Target, a bacterial DUF924 domain-containing protein: MCRANEILDFWFASRDEPDYGKPRKVWFAKEPEFDEEIRRRFLRDYEKAAAGNLDEWKESPDTCLALILLLDQFPRNIFREDPQAFATDWEALSTAHQAIAQGFDRQLLNVQRWFVYLPFVHSENIEHQRQAVKLFQKLSGDRDSASAIENAIRHRSVIERFGRFPHRNSILGRPSNPEEKEFLKQPGARF

Starting nanobody, numbered sequentially along its chain: QVQLQESGGGLVQAGGSLRLSCVASGRLRHNYVMVWFRQAPGKERKFVAAIVGIQNYVAESVKGRFTISRDNAKNTVHLQMNSLKPEDTAVYYCHSGMWDHAQIYWGKGTQVTVSS

Predicted starting complex, target first:
Amino acid sequence: MCRANEILDFWFASRDEPDYGKPRKVWFAKEPEFDEEIRRRFLRDYEKAAAGNLDEWKESPDTCLALILLLDQFPRNIFREDPQAFATDWEALSTAHQAIAQGFDRQLLNVQRWFVYLPFVHSENIEHQRQAVKLFQKLSGDRDSASAIENAIRHRSVIERFGRFPHRNSILGRPSNPEEKEFLKQPGARF
Amino acid sequence: QVQLQESGGGLVQAGGSLRLSCVASGRLRHNYVMVWFRQAPGKERKFVAAIVGIQNYVAESVKGRFTISRDNAKNTVHLQMNSLKPEDTAVYYCHSGMWDHAQIYWGKGTQVTVSS
């Protein structure tokens, strides 16, 4: 519990801070100092999560959210431009699926729900993409979630078109086809 | 149902070598990630090595001694373990996920015992 609370306070701010429950700028920026703090403080926790040593965290909303962050979000901050950023996506998705099946997402703040649903957005499977859009659309009454809903829809359209995320091709050593190469020239083609 | 099956474990003297294999039954689309973990008695599972895309990653404790490789035609990942030490004694598990649904798979493990 102590480690999970430390992760949540770091990512979402503590409840006595002014941006608690609000979108945070650090989530949308590539700031090396923020990434390094994640690595320094939480790399050990990520390693435990990736090895399946934190399965008891799946039993409550807060610990399950922290586990999803360790498996989905933190690797993207720690391992930028590295295939390891995606190495635990399947584990994150399974954990998110279990959280939703237990109703845990409905017990969380709206911005916290984004990170429960993001593992579906990060999947190259079209059915997961369709699920992601449905999940994010449940937040349509929250003004702060409008851009997150649009982001989920945009990810789905890329998978509908290509069956995969073209911006990952160079990271993963996958040759891009001509249509993907043309797509990658467009502004915003990279997520 | 997808199953992961490890093989190649056994008893070996210190300084020796073993080659572990992990065969996936069923389909793992693109096969981005295959991971080896190990668990010594009374200890937590620990990361050993992974293939992620075309990049290999090994734990610092086995760097220079263990090599991970993939045979996509046979849907198999290998862990070549050289210069084995008694502290490498553990059950070795392979780990991956299925693309078709959000499920995580662990093999049943293969025992490696390194005698001094």

All structures and binding effects described here are computed, and none has been measured.

## Variant 1: positions 101 and 102

Binding is evaluated for p.His101Gly + p.Ala102Ser, which is predicted to hurt it. In the binder's CDR3, His101 grazes target His128, and Ala102 rests against target Leu93 and His97. The variant cannot be placed reliably. Removing a ring and making a nonpolar contact polar could each contribute. The starting design remains the template.

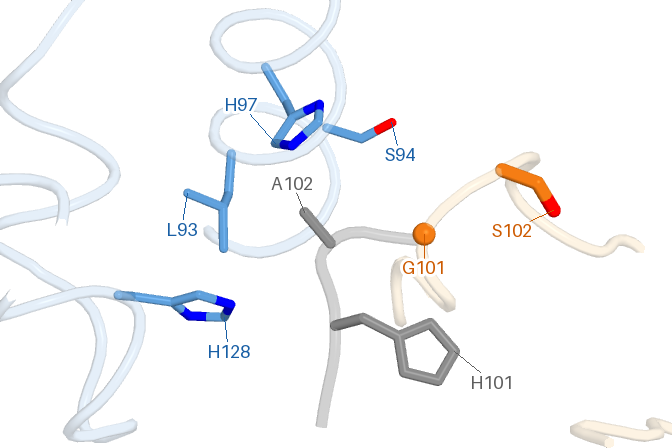
Overlay of p.His101Gly + p.Ala102Ser on the template's pose near target Leu93, Ser94, His97 and His128, with old side chains gray, new ones orange and target residues blue. Dashes in these pictures mark polar contacts in a single prediction; a bond that most other predictions lack is treated as absent in the text.

## Variant 2: position 52

Taken on its own, p.Val52Thr appears to disfavor binding in the prediction. Val52, in CDR2, sits against target Pro83 and Ala87. Threonine has a similar shape but trades a methyl for a hydroxyl, probably a poor match for these nonpolar neighbors. The pose becomes uncertain, and valine stays.

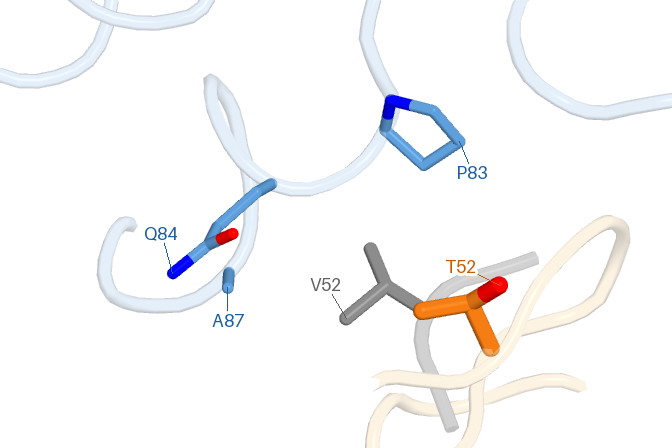
Overlay of p.Val52Thr on the template's pose beside target Pro83, Gln84 and Ala87.

## Variant 3: positions 97 and 99

For p.Gly97Val + p.Trp99Val, predicted binding worsens. Both CDR3 residues meet target Trp90 in the template, Gly97 lightly and Trp99 more fully. No dependable pose emerges for the variant. Crowding at 97 or loss of the aromatic ring at 99 could be responsible, and neither mutation is kept.

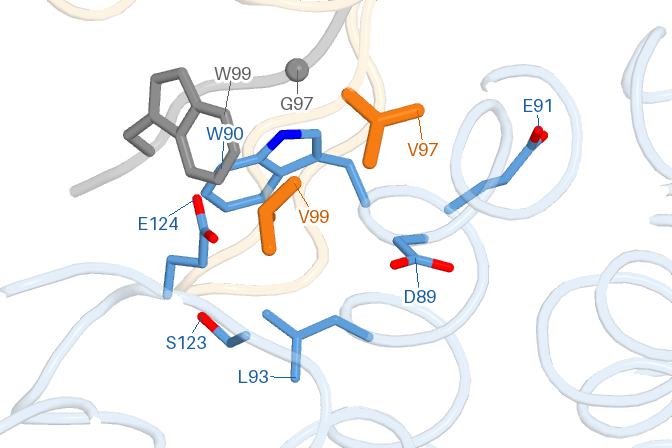
Overlay of p.Gly97Val + p.Trp99Val on the template's pose near target Asp89, Trp90, Glu91 and Leu93.

## Variant 4: position 52

Under p.Val52Ile, the computed affinity moves sharply upward. Isoleucine retains valine's contacts with target Pro83 and Ala87 and also reaches Gln84. Its extra carbon probably fills this patch better while keeping it nonpolar, which is consistent with the threonine result. This variant becomes the template.

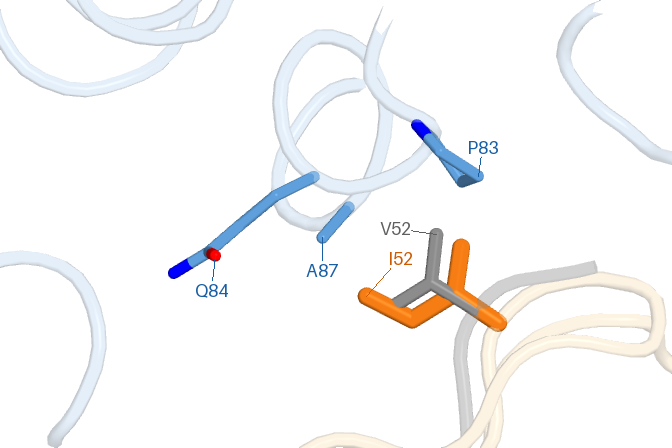
Close-up of p.Val52Ile with target Pro83, Gln84 and Ala87.

## Variant 5: positions 96 and 100

The prediction flags p.Ser96Val + p.Asp100Tyr as lower in affinity. In CDR3, Ser96 has no stable target contact, while Val96 brushes target Trp90. Asp100 lightly touches target Asn125 and His128, whereas Tyr100 leans on Asn125 alone. These contacts do not explain the decline or show which mutation causes it. The template is unchanged.

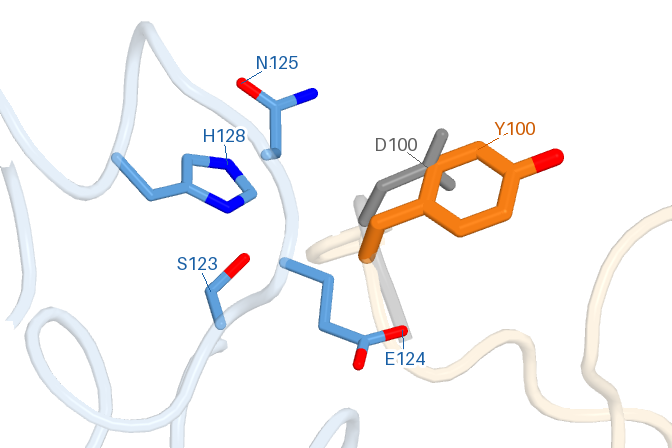
Close-up of p.Asp100Tyr with target Ser123, Glu124, Asn125 and His128.

## Variant 6: position 101

The predicted binding call for p.His101Tyr is essentially no change. The binder's histidine skims target Trp90 and His128, and tyrosine does the same while just reaching Leu93. Such glancing contacts seem to contribute little with either ring. The template keeps His101.

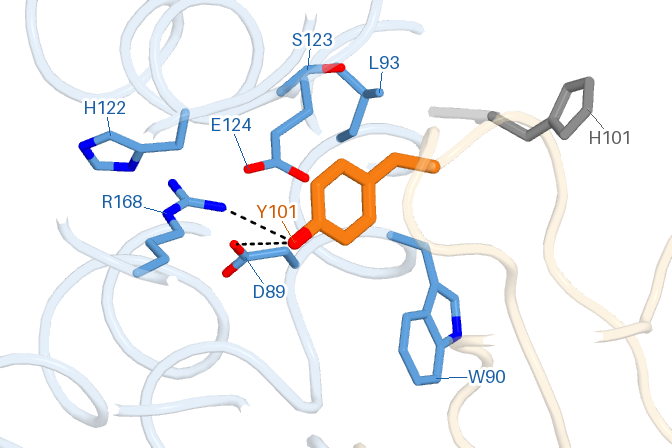
Close-up of p.His101Tyr with target Asp89, Trp90, Leu93 and nearby residues.

## Variant 7: position 97

Binding is evaluated for p.Gly97Arg, which is predicted to hurt it severely. Gly97 makes only slight contact with target Trp90, and the arginine variant has no trustworthy pose. There may be no room for a long, charged side chain, or CDR3 may need a backbone shape that glycine adopts easily. Glycine stays.

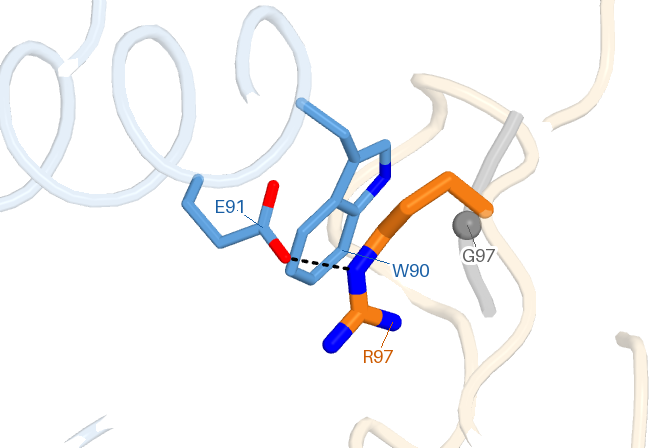
Close-up of p.Gly97Arg with target Trp90 and Glu91.

## Variant 8: position 100

By itself, p.Asp100Ala appears to disfavor modelled binding strongly. Asp100 only grazes target Asn125 and His128, yet with alanine the binder cannot be placed reliably. Those light contacts hardly account for so large an effect. The carboxylate may help shape CDR3 or suit the polar surroundings, and it is retained.

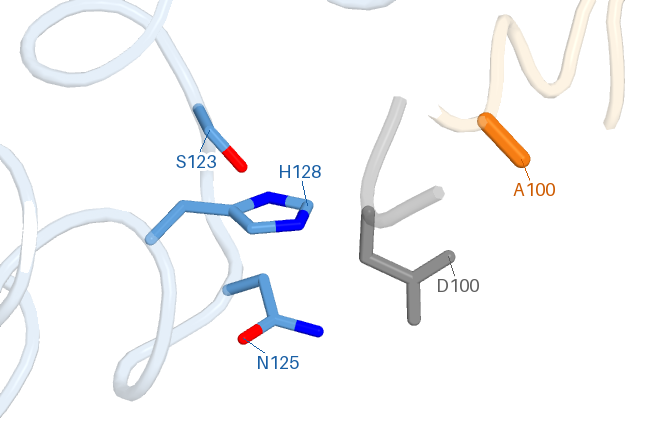
Overlay of p.Asp100Ala on the template's pose near target Ser123, Asn125 and His128.

## Variant 9: position 104

With p.Ile104Arg, predicted binding worsens greatly. Ile104, in CDR3, nestles against Trp90, Glu91 and Ser94 on a target helix. Arginine could in principle pair with Glu91, but the variant finds no convincing pose. The site probably prefers a compact hydrophobic side chain to a long, charged one, and Ile104 remains.

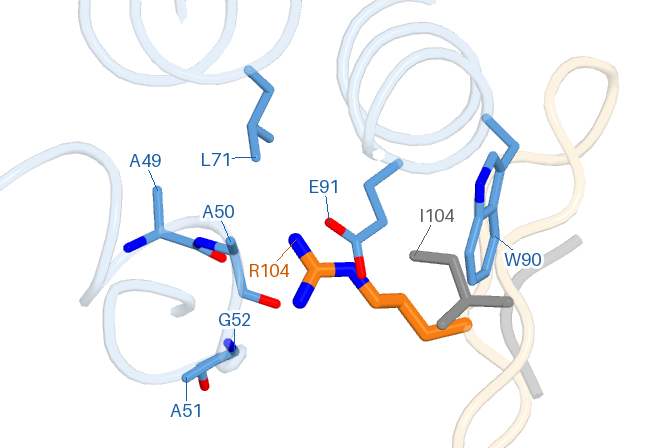
Overlay of p.Ile104Arg on the template's pose near target Ala50, Ala51, Trp90 and Glu91.

## Variant 10: positions 57 and 96

Under p.Tyr57Leu + p.Ser96Tyr, the computed affinity moves steeply downward. Tyr57, in CDR2, hydrogen-bonds to target Asp82 and lies along Asp82, Pro83 and Gln84, while Ser96 has no lasting target contact. The variant's pose is unresolved. Leucine lacks both ring and hydroxyl, but added bulk at 96 could also matter. Neither mutation is carried forward.

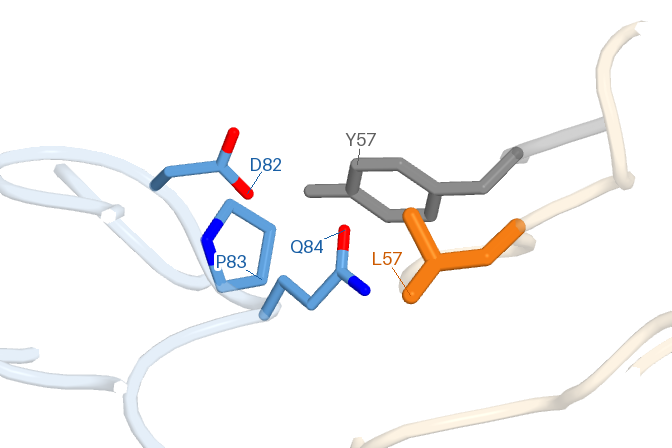
Close-up of p.Tyr57Leu with target Asp82, Pro83 and Gln84.

## Variant 11: position 57

Predicted affinity for p.Tyr57Phe is flagged as down. Phenylalanine still covers target Pro83 and Gln84 but loses the hydrogen bond and all other contact with Asp82. Because only the hydroxyl is removed, the comparison suggests that this bond is useful. Tyr57 stays in the template.

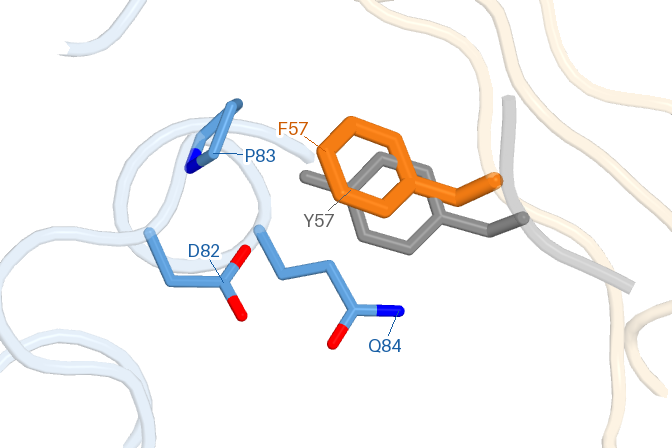
Close-up of p.Tyr57Phe with target Asp82, Pro83 and Gln84.

## Variant 12: position 57

The computed binding call for p.Tyr57His is a large loss. Tyrosine's contacts with target Asp82, Pro83 and Gln84 give way to an uncertain pose. Histidine is shorter and more polar, so it may neither reach Asp82 nor provide the nonpolar face that phenylalanine preserves. The mutation is dropped.

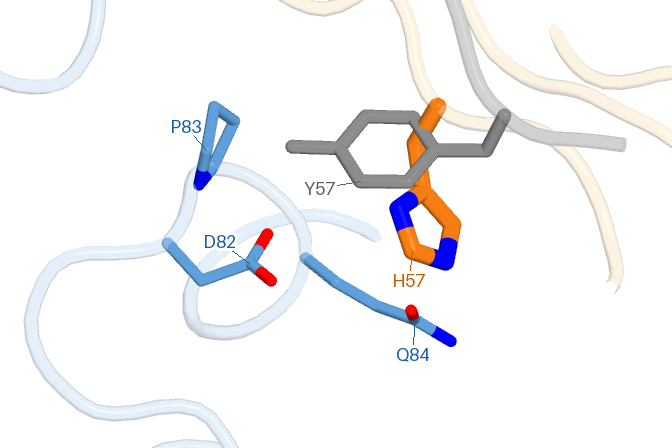
Close-up of p.Tyr57His with target Asp82, Pro83 and Gln84.

## Variant 13: position 99

Binding is evaluated for p.Trp99Tyr, which is predicted to help it. The binder's tryptophan rests on target Trp90. Tyrosine keeps that contact, adds Asp89, and brings a backbone hydrogen bond to target His128. The smaller ring may let CDR3 settle more favorably while staying aromatic. This variant becomes the template, carrying Ile52 and Tyr99.

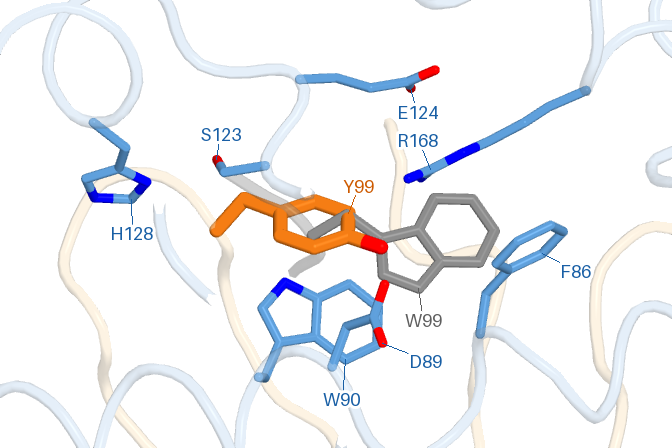
Close-up of p.Trp99Tyr with target Asp89, Trp90, His128 and nearby residues.

## Variant 14: position 53

Considered alone, p.Gly53Lys appears to disfavor predicted binding heavily. Gly53, in CDR2, just touches target Leu172, and lysine leaves the pose undetermined. Crowding, a strained CDR2 backbone or repulsion from nearby target Arg174 are all possible causes. The template keeps Gly53.

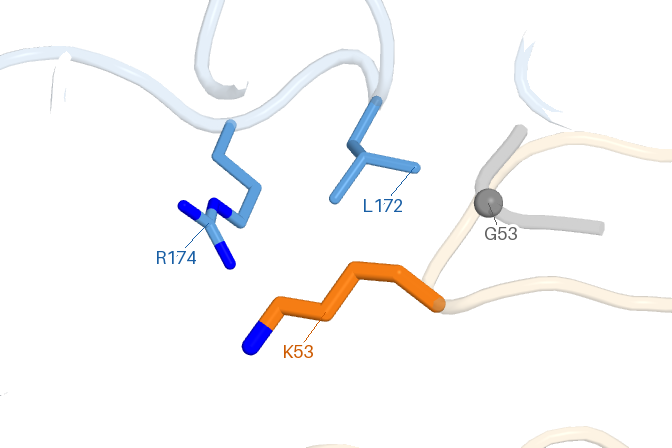
Close-up of p.Gly53Lys with target Leu172 and Arg174.

## Variant 15: positions 101 and 102

For p.His101Asp + p.Ala102Leu, predicted binding improves. Position 101 gives up its faint contact with target His128 and has no consistent partner. Leu102 keeps alanine's contacts with target Leu93 and His97, extends to His128, and gains a backbone hydrogen bond to Ser94. Binder Met98 also comes to rest on target Trp90. Fuller packing by leucine is a plausible explanation, but neither mutation is tested alone. Both enter the template.

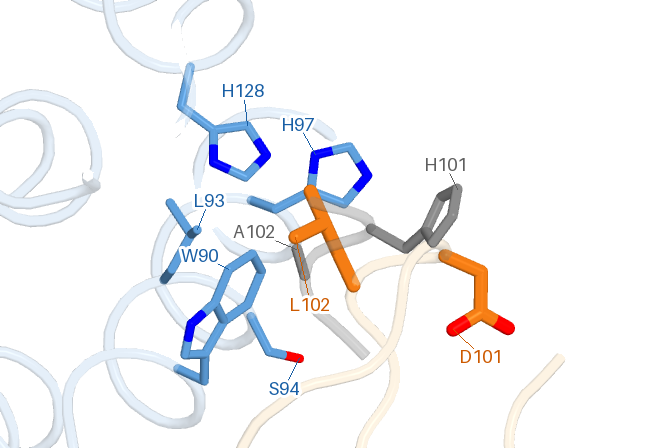
Close-up of p.His101Asp + p.Ala102Leu with target Trp90, Leu93, Ser94, His97 and His128.

## Variant 16: position 55

Under p.Gln55Tyr, the computed affinity hardly moves. Gln55, in CDR2, lies against target Pro83, and tyrosine keeps that contact while adding Leu172. The extra contact brings no clear benefit, so the template retains glutamine.

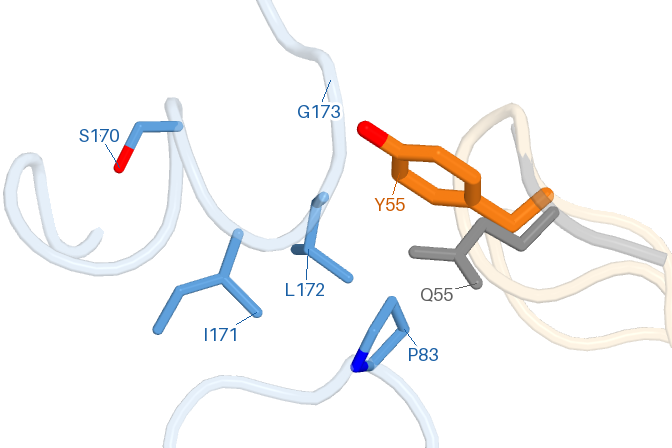
Close-up of p.Gln55Tyr with target Pro83, Ile171, Leu172 and Gly173.

## Variant 17: positions 29 and 97

The prediction flags p.Arg29Ala + p.Gly97Met as far lower in affinity. Arg29, in CDR1, has no persistent target contact, and Gly97 brushes target Trp90. The variant cannot be positioned with confidence. The result fits the earlier replacements of Gly97, although a contribution from position 29 cannot be excluded. Neither mutation is kept.

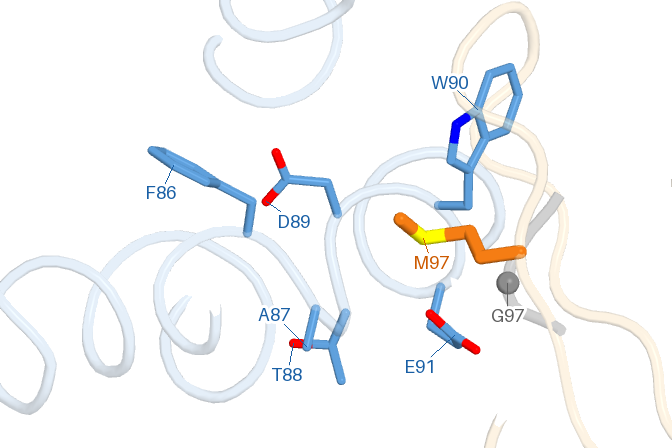
Overlay of p.Gly97Met on the template's pose near target Ala87, Asp89, Trp90 and Glu91.

## The final design

The best design overall is variant 15, which carries p.Val52Ile + p.Trp99Tyr + p.His101Asp + p.Ala102Leu. It is predicted to bind far better than the starting nanobody, and its interface is modelled with confidence.

Final sequence: QVQLQESGGGLVQAGGSLRLSCVASGRLRHNYVMVWFRQAPGKERKFVAAIIGIQNYVAESVKGRFTISRDNAKNTVHLQMNSLKPEDTAVYYCHSGMYDDLQIYWGKGTQVTVSS

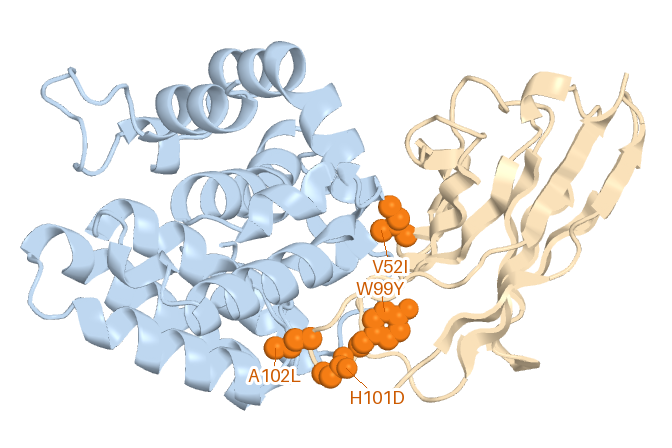
The final complex, with the target pale blue, the binder pale orange and the side chains that differ from the start as orange spheres.

## What this target favors

At target residues 82 to 87, the predictions favor a well-fitted hydrophobic side chain at binder position 52, where isoleucine does best of those tried. They also favor tyrosine at 57, with its ring against target Gln84 and its hydroxyl available to Asp82.

Along the target helix from Trp90 to His97, they favor nonpolar CDR3 side chains: Ile104, and Leu102 as tested together with Asp101. Tyrosine is preferred to tryptophan at binder position 99, although its contacts are not prominent in the final model, where binder Met98 and Ile104 cover Trp90.

Several unvaried binder residues complete the modelled interface. His95 hydrogen-bonds to target Glu91, Val33 meets Ala87, and Ile54 meets Gly173. The framework residues Phe37, Glu44, Arg45 and Trp106 engage target Ala50, Ala51 and Asn53, with Arg45 supplying hydrogen bonds.

The predictions argue against threonine at binder position 52, arginine at 104 and replacing Tyr57. They also favor keeping Gly53, Gly97 and Asp100, which look important despite touching the target only lightly. Tyrosine at 55 or 101 is tolerated but offers no predicted gain.